Target, a BFD-like [2Fe-2S]-binding domain-containing protein from Planctomycetota: MKPDDNLCLCFHVSRRKVEQFIRVEQPRRASELSQCFGAGTGCGWCRPFLQRLFDSSQPDSESLPEPERYQSDRQDYRQQQSGER

Starting design, a 70-residue minibinder: QNNYPMKYGKASDKLDKLQDKFMKLAAKKGGFKNLSKEDIKSFIKELEKLDPKSPEVQKQIDFYREKLAQ

Modelled complex:
Amino acid sequence: MKPDDNLCLCFHVSRRKVEQFIRVEQPRRASELSQCFGAGTGCGWCRPFLQRLFDSSQPDSESLPEPERYQSDRQDYRQQQSGER
Amino acid sequence: QNNYPMKYGKASDKLDKLQDKFMKLAAKKGGFKNLSKEDIKSFIKELEKLDPKSPEVQKQIDFYREKLAQ
Repeated sequence: MKPDDNLCLCFHVSRRKVEQFIRVEQPRRASELSQCFGAGTGCGWCRPFLQRLFDSSQPDSESLPEPERYQSDRQDYRQQQSGER
Repeated sequence: QNNYPMKYGKASDKLDKLQDKFMKLAAKKGGFKNLSKEDIKSFIKELEKLDPKSPEVQKQIDFYREKLAQ
């Protein structure tokens, strides 16, 4: 996943914007990443990846999936959510 | 042969640029927590100029309208 690829697909929030938010705002909790254009408050798919960037000492070095795989896996996740009752 | 537009979504490009502009404003004010309700209202007005059928745009409008109600 490159800097301009979207990490939160629900809100169109790129990896770069999340990393910049972390660097500049120095959030105390991963949940504060939602201040970055609502990241993590949609379908919930990106939350583990947001947590990974938040926990990392070098967020820009984190290995995240490529955008097509990321989008495909998100679609599968969303289908499981609608059938999970 | 004309190029077939893949990911030529003009609403997505405009949304990305609006977000960058808003991040610059936030940085100038010392962080997102220092944005005023007027700053948020102005951002919503800019979002409303984009394609209303875009789910990403609509979700972002809804998110910031909820922040104003807090």

The site comprised the target's loop residues L9 to V13, F37 and G38, and its helical residues R16, K17, Q20, F21, E25, S34, Q35 and R78, with V24 nearby. The three-helix binder faced it mainly with helices 1 and 3 and the loop after helix 1. All structures and binding outcomes here were computed, not measured.

## Mutant 1

D16→N + Y64→V ranked lower than the starting design. In helix 1, N16 still hydrogen-bonded to target K17 but lacked the charge for a salt bridge. In helix 3, Y64 had packed against target F37 and hydrogen-bonded to its backbone, while the shorter V64 made no lasting contact. Either loss could have been responsible.

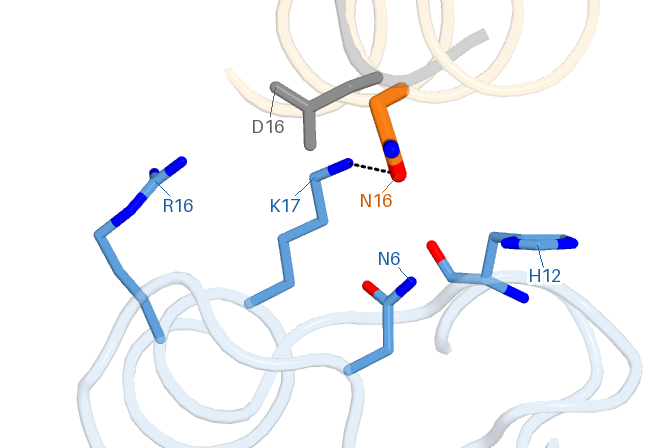
D16→N near target H12, R16 and K17, with the old side chain gray, the new one orange and target residues blue. Only one of the repeated predictions is pictured each time, with dashes for its possible hydrogen bonds; a bond that most other predictions lack is treated as absent in the text.

## Mutant 2

Q19→M + E56→L was predicted to be neutral, so the starting design stayed. Q19, in helix 1, had hydrogen-bonded to target K17 and the backbone of F11 and H12; M19 only packed, against target V13, K17 and F37. In helix 3, L56 lay against target H12 without the glutamate's hydrogen bond. Nonpolar contact may have offset the lost bonds.

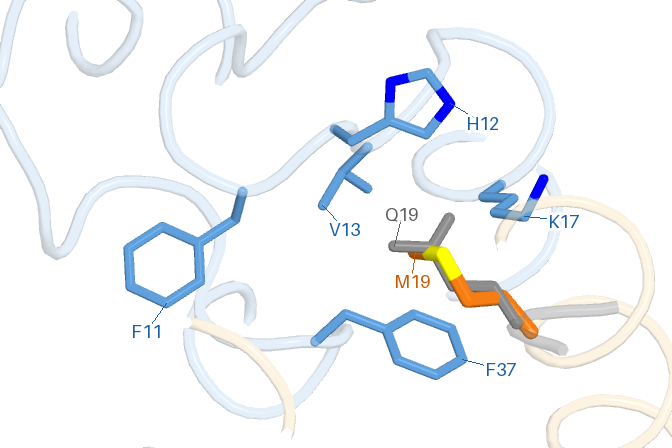
Q19→M among target F11, H12, V13, K17 and F37.

## Mutant 3

K59→R + F63→I underperformed in silico. In helix 3, K59 had rested on target C10 and F11, but R59 reached only F11. The F63 ring had covered target F11, F37 and G38, whereas I63 merely grazed S34, F37 and G38. A branched side chain probably covered this patch less well than a flat ring.

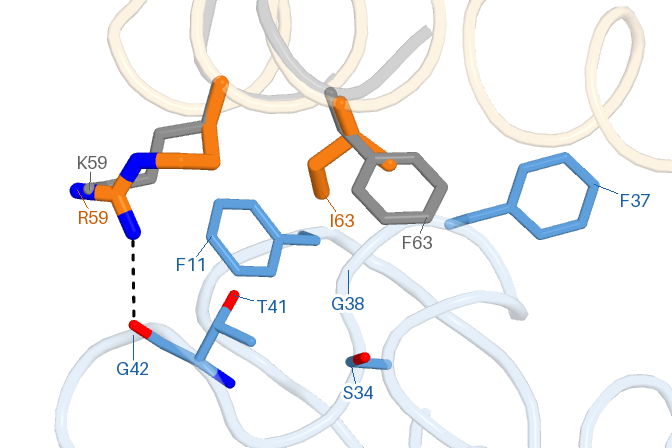
K59→R + F63→I near target F11, S34, F37 and G38, with the old binder overlaid on the new pose.

## Mutant 4

M23→D + F32→Y was predicted to be deleterious. M23, in helix 1, had spanned target K17, Q20 and F37, while D23 touched only F37, placing a charge beside a nonpolar ring. In the loop, Y32 kept the contacts with target F21 and E25 but lost F37. Reduced hydrophobic packing was a plausible cause.

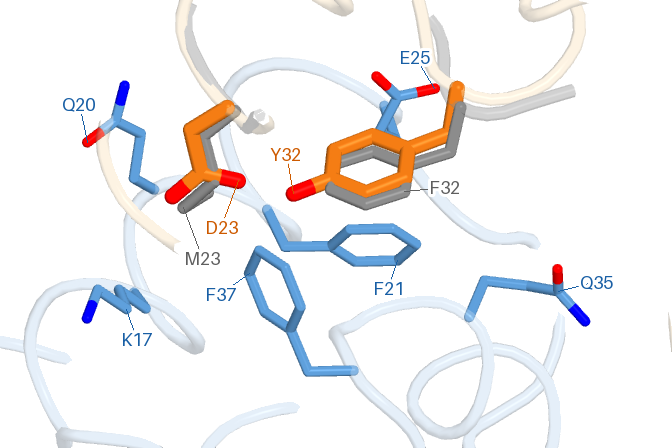
M23→D + F32→Y beside target K17, Q20, F21, E25 and F37.

## Mutant 5

K59→R + Q60→N outperformed the starting design and became the best design so far. R59 kept the lysine's packing on target C10 and F11 and added a hydrogen bond to the C10 backbone, despite the like charge of target R78 nearby. N60, also in helix 3, still bonded to the target's F11 backbone but left F37. R59 had made no such bond in mutant 3, so any benefit seemed to depend on its neighbors.

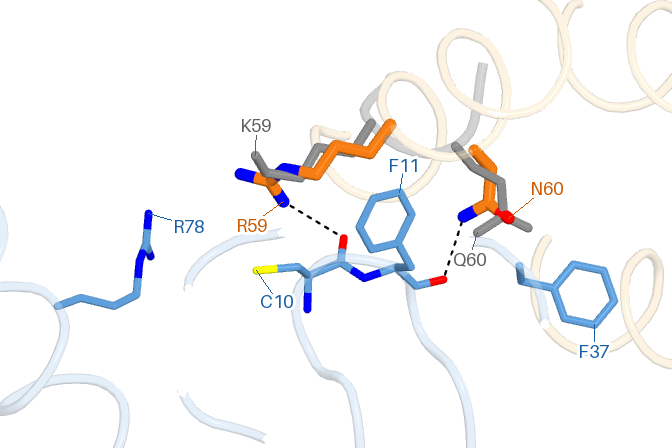
K59→R + Q60→N with target C10, F11, F37 and R78.

## Mutant 6

F22→L + K24→M ranked level with the best design so far and was not kept. In helix 1, L22 packed against target F37 as the phenylalanine had, and position 24 made no persistent contact with either side chain. A ring appeared unnecessary at position 22.

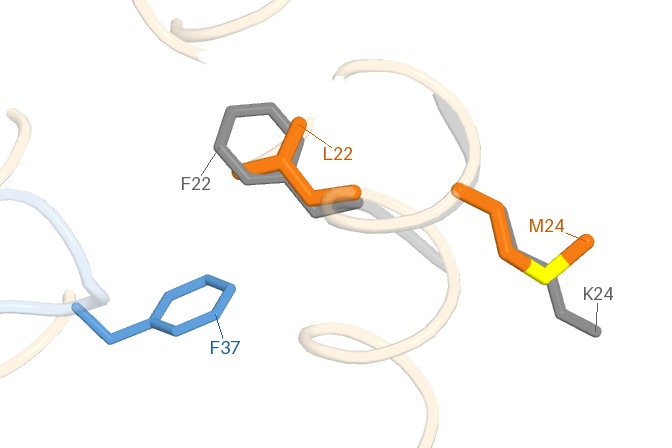
F22→L + K24→M with target F37.

## Mutant 7

L15→S + R59→I was predicted to weaken binding greatly. The small S15, in helix 1, gave up the leucine's packing on target H12. I59 retained target F11 but lost C10, having no side-chain donor for its backbone. The binder shifted, and its Q19 stopped bonding to the target's F11 and H12 backbone, suggesting a wider disruption along this loop.

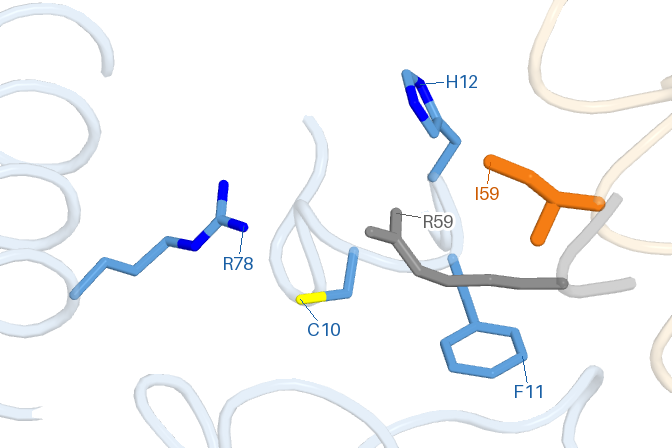
R59→I next to target C10, F11, H12 and R78.

## Mutant 8

L15→R + E56→V ranked far lower. R15 replaced packing on target H12 with a hydrogen bond to its backbone, while V56 touched target F11 and H12 without the glutamate's bond. Again the binder moved, and its S12 and Q19 lost their bonds to this loop. The new contacts apparently could not compensate.

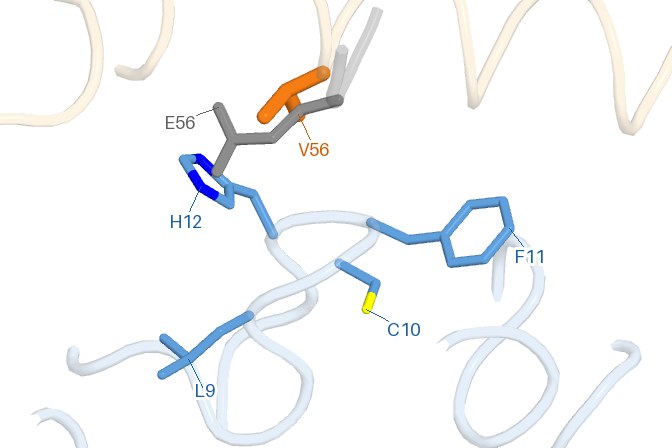
E56→V beside target L9, C10, F11 and H12.

## Mutant 9

P5→S + F22→L was predicted to be beneficial and became the best design so far, carrying R59 and N60 with it. Neither P5 nor S5, early in helix 1, held a contact with the target, and L22 took over the packing on target F37. The contacts did not explain the gain. F22→L had been neutral alongside K24→M, hinting at a role for S5, but neither substitution was tested alone.

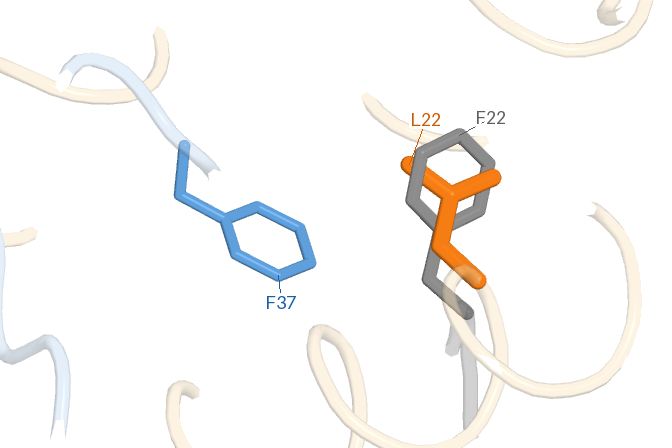
F22→L against target F37.

## Mutant 10

G9→T + K41→E made no appreciable difference in silico and was dropped. Neither position, in helices 1 and 2 respectively, engaged the target steadily before or after. Binder D16 gained packing on target H12, with no evident benefit.

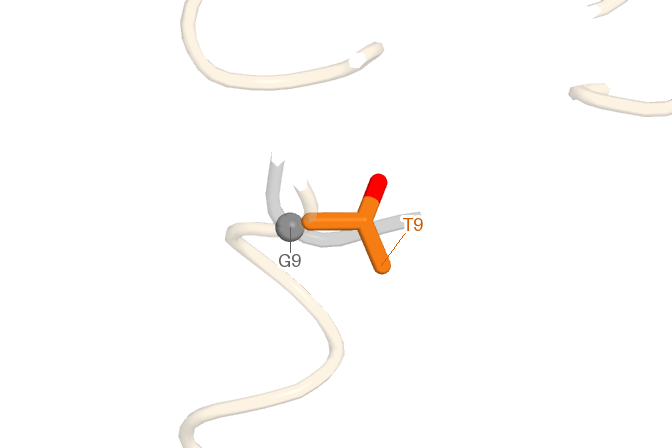
G9→T, with no target residue close enough to be drawn.

## Mutant 11

Q19→F + E56→T was predicted to be strongly deleterious. The complex could not be modelled with confidence, so the new contacts were unknown. Q19 had bonded to target K17 and the F11 backbone, and E56 to target H12. A rigid ring may have fitted poorly between target K17 and F37, and threonine may have been too short to replace glutamate.

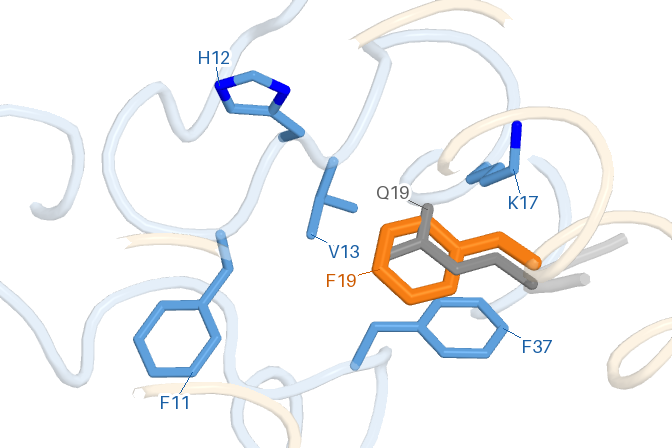
Q19→F with target F11, H12, V13, K17 and F37.

## Mutant 12

F32→M + F63→Q underperformed by a wide margin. M32 preserved the loop's contacts with target F21, E25 and F37. Q63 stayed on target G38 and bonded to the S34 backbone, but left F37, and binder E56 lost its bond to target H12. The contacts pointed more toward the missing ring at 63, though the substitutions were not separated.

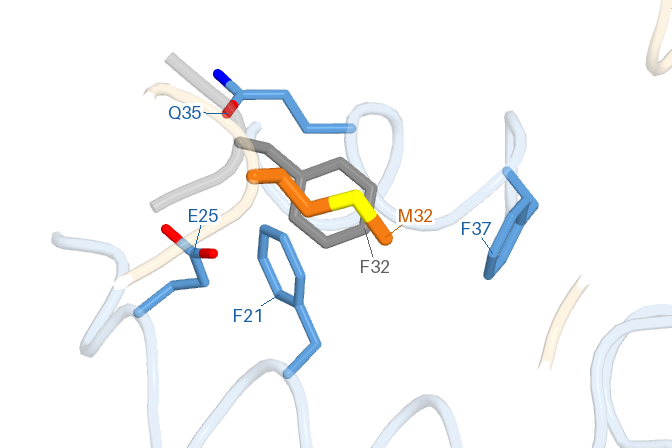
F32→M beside target F21, E25, Q35 and F37.

## Mutant 13

D20→E + L22→W ranked lower. In helix 1, the longer E20 lost the salt bridge to target R16 and lay against K17 instead. W22 still touched target F37, but binder F32 lost its packing there and Y64 its backbone bond. Tryptophan may have crowded a space that accepted leucine or phenylalanine.

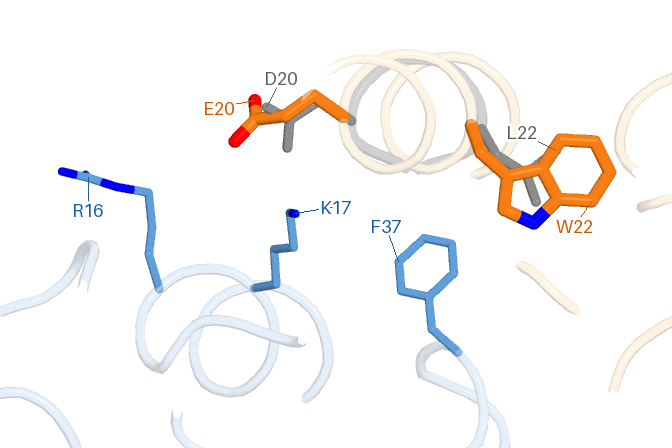
D20→E + L22→W with target R16, K17 and F37.

## Mutant 14

For L15→M + Y64→D, much weaker binding was predicted. M15 kept the packing on target H12, whereas D64 lost both the packing and the backbone bond that tyrosine had made with target F37. Binder Q19 and E56 also lost their bonds to target K17 and H12, respectively. A short, charged residue was probably a poor partner for the target's aromatic ring.

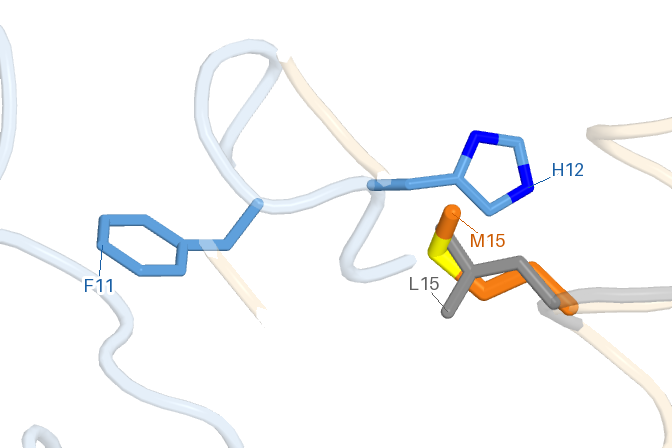
L15→M near target F11 and H12.

## Mutant 15

Q19→T + Y64→F fell far below the best design so far in silico. T19 kept its contacts with target K17 and F37 but no longer bonded to the F11 backbone. F64 still packed on target F37 but lacked the hydroxyl to bond to its backbone. Those bonds may have mattered together, although mutant 2 had lost both without penalty.

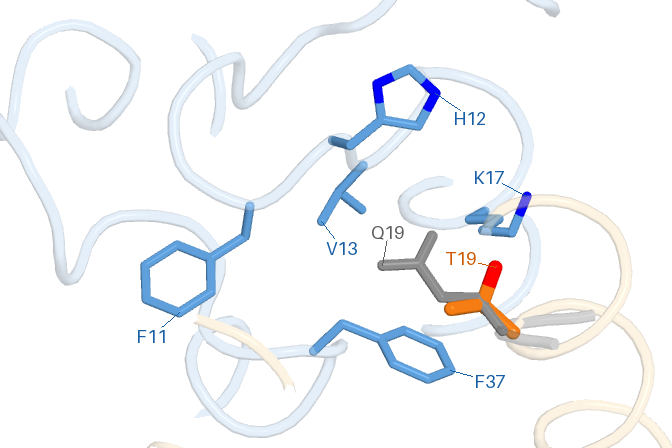
Q19→T among target F11, H12, V13, K17 and F37.

## Mutant 16

D16→E + E56→R ranked much lower. E16 traded the salt bridge and hydrogen bond with target K17 for a salt bridge with R16, and came close to the negative target D4. R56 stayed against target H12 but bonded to the L9 backbone instead, near the positive target R74. Repulsion at either position may have outweighed the new bonds.

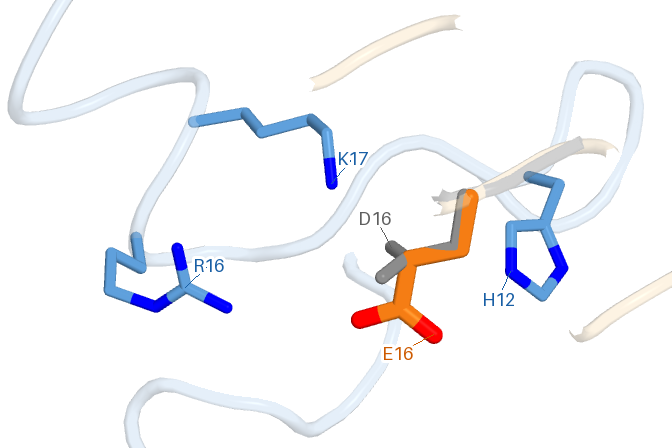
D16→E with target H12, R16 and K17.

## Mutant 17

Q19→L + F63→N was predicted to weaken binding. L19 packed on target K17 and F37 without the glutamine's hydrogen bonds, and N63 only brushed target F11, F37 and G38. Since a nonpolar residue at 19 had been tolerated in mutant 2, losing the ring at 63 seemed the likelier cause.

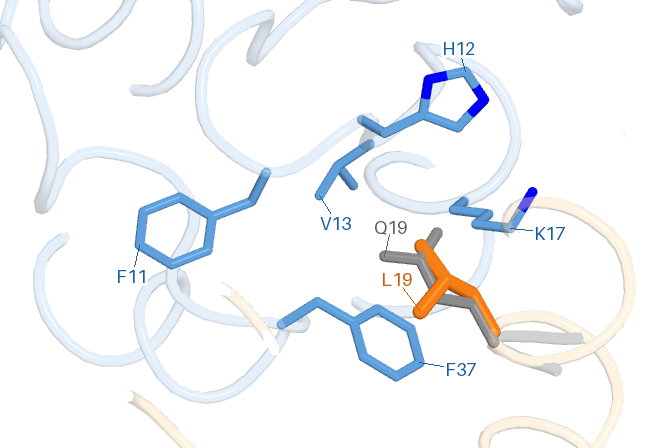
Q19→L beside target F11, H12, V13, K17 and F37.

## Mutant 18

Q19→W + E56→K underperformed severely, and no reliable model of the complex emerged. Tryptophan put a large ring where glutamine had fitted against target K17 and F37, and lysine reversed the charge facing target H12. Crowding or repulsion was plausible, but no new contacts were available to confirm either.

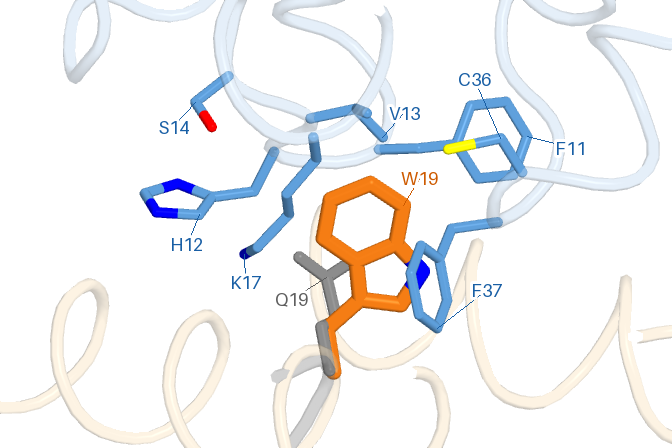
Q19→W near target F11, H12, K17 and F37, with the mutant overlaid on the earlier design's pose.

## Mutant 19

F32→L + K33→D was predicted to be deleterious. L32 kept target F21 and E25 but no longer reached F37. Its loop neighbor, which had no stable contact as lysine, skimmed target E25 and Q35 as aspartate. Binder D16 and Q19 also lost hydrogen bonds to target K17. Reduced packing, or an acid near target E25, could have been responsible.

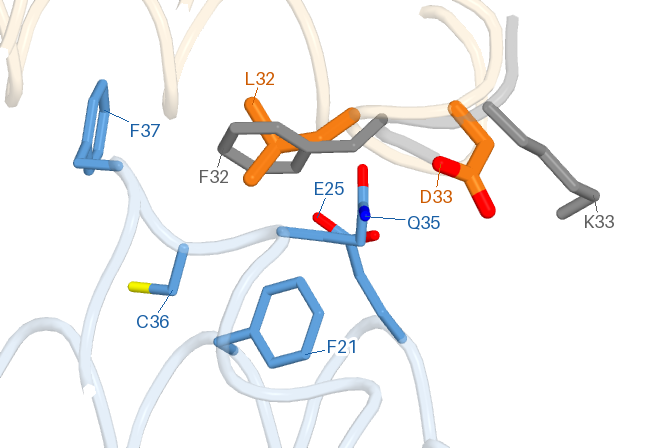
F32→L + K33→D with target F21, E25, Q35 and F37.

## Final design

The best design overall was mutant 9, carrying P5→S + F22→L + K59→R + Q60→N. It ranked far higher than the starting design, and its interface was predicted with confidence.

Final sequence: QNNYSMKYGKASDKLDKLQDKLMKLAAKKGGFKNLSKEDIKSFIKELEKLDPKSPEVQRNIDFYREKLAQ

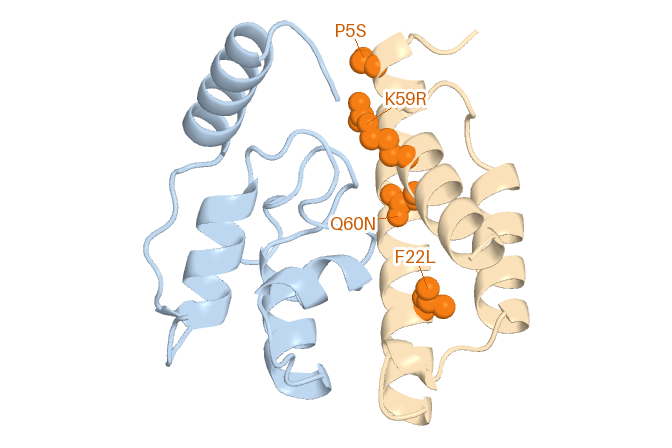
The final complex, with the target pale blue, the binder pale orange and the side chains that differ from the start as orange spheres.

## What the target wants

Substitutions were always paired, so preferences at single positions were inferences. The predictions favored a hydrophobic enclosure around target F37, built from binder L22, M23, F32, F43, F63 and Y64. Position 22 accepted leucine or phenylalanine, while every mutant that replaced M23, F32, F63 or Y64 ranked lower.

Along the target's C10 to H12 loop, the predictions favored L15 for packing on H12, and R59 with N60 for hydrogen bonds to the backbone. Binder position 19 suited a long, unbranched side chain, and position 56 suited glutamate; methionine and leucine, respectively, were tolerated there together. The short acids D16 and D20 were preferred opposite target K17 and R16.

The predictions argued against aromatic rings at binder position 19, tryptophan at 22, positive charge at 56, longer acids at 16 and 20, and small or polar replacements for the residues covering target F37.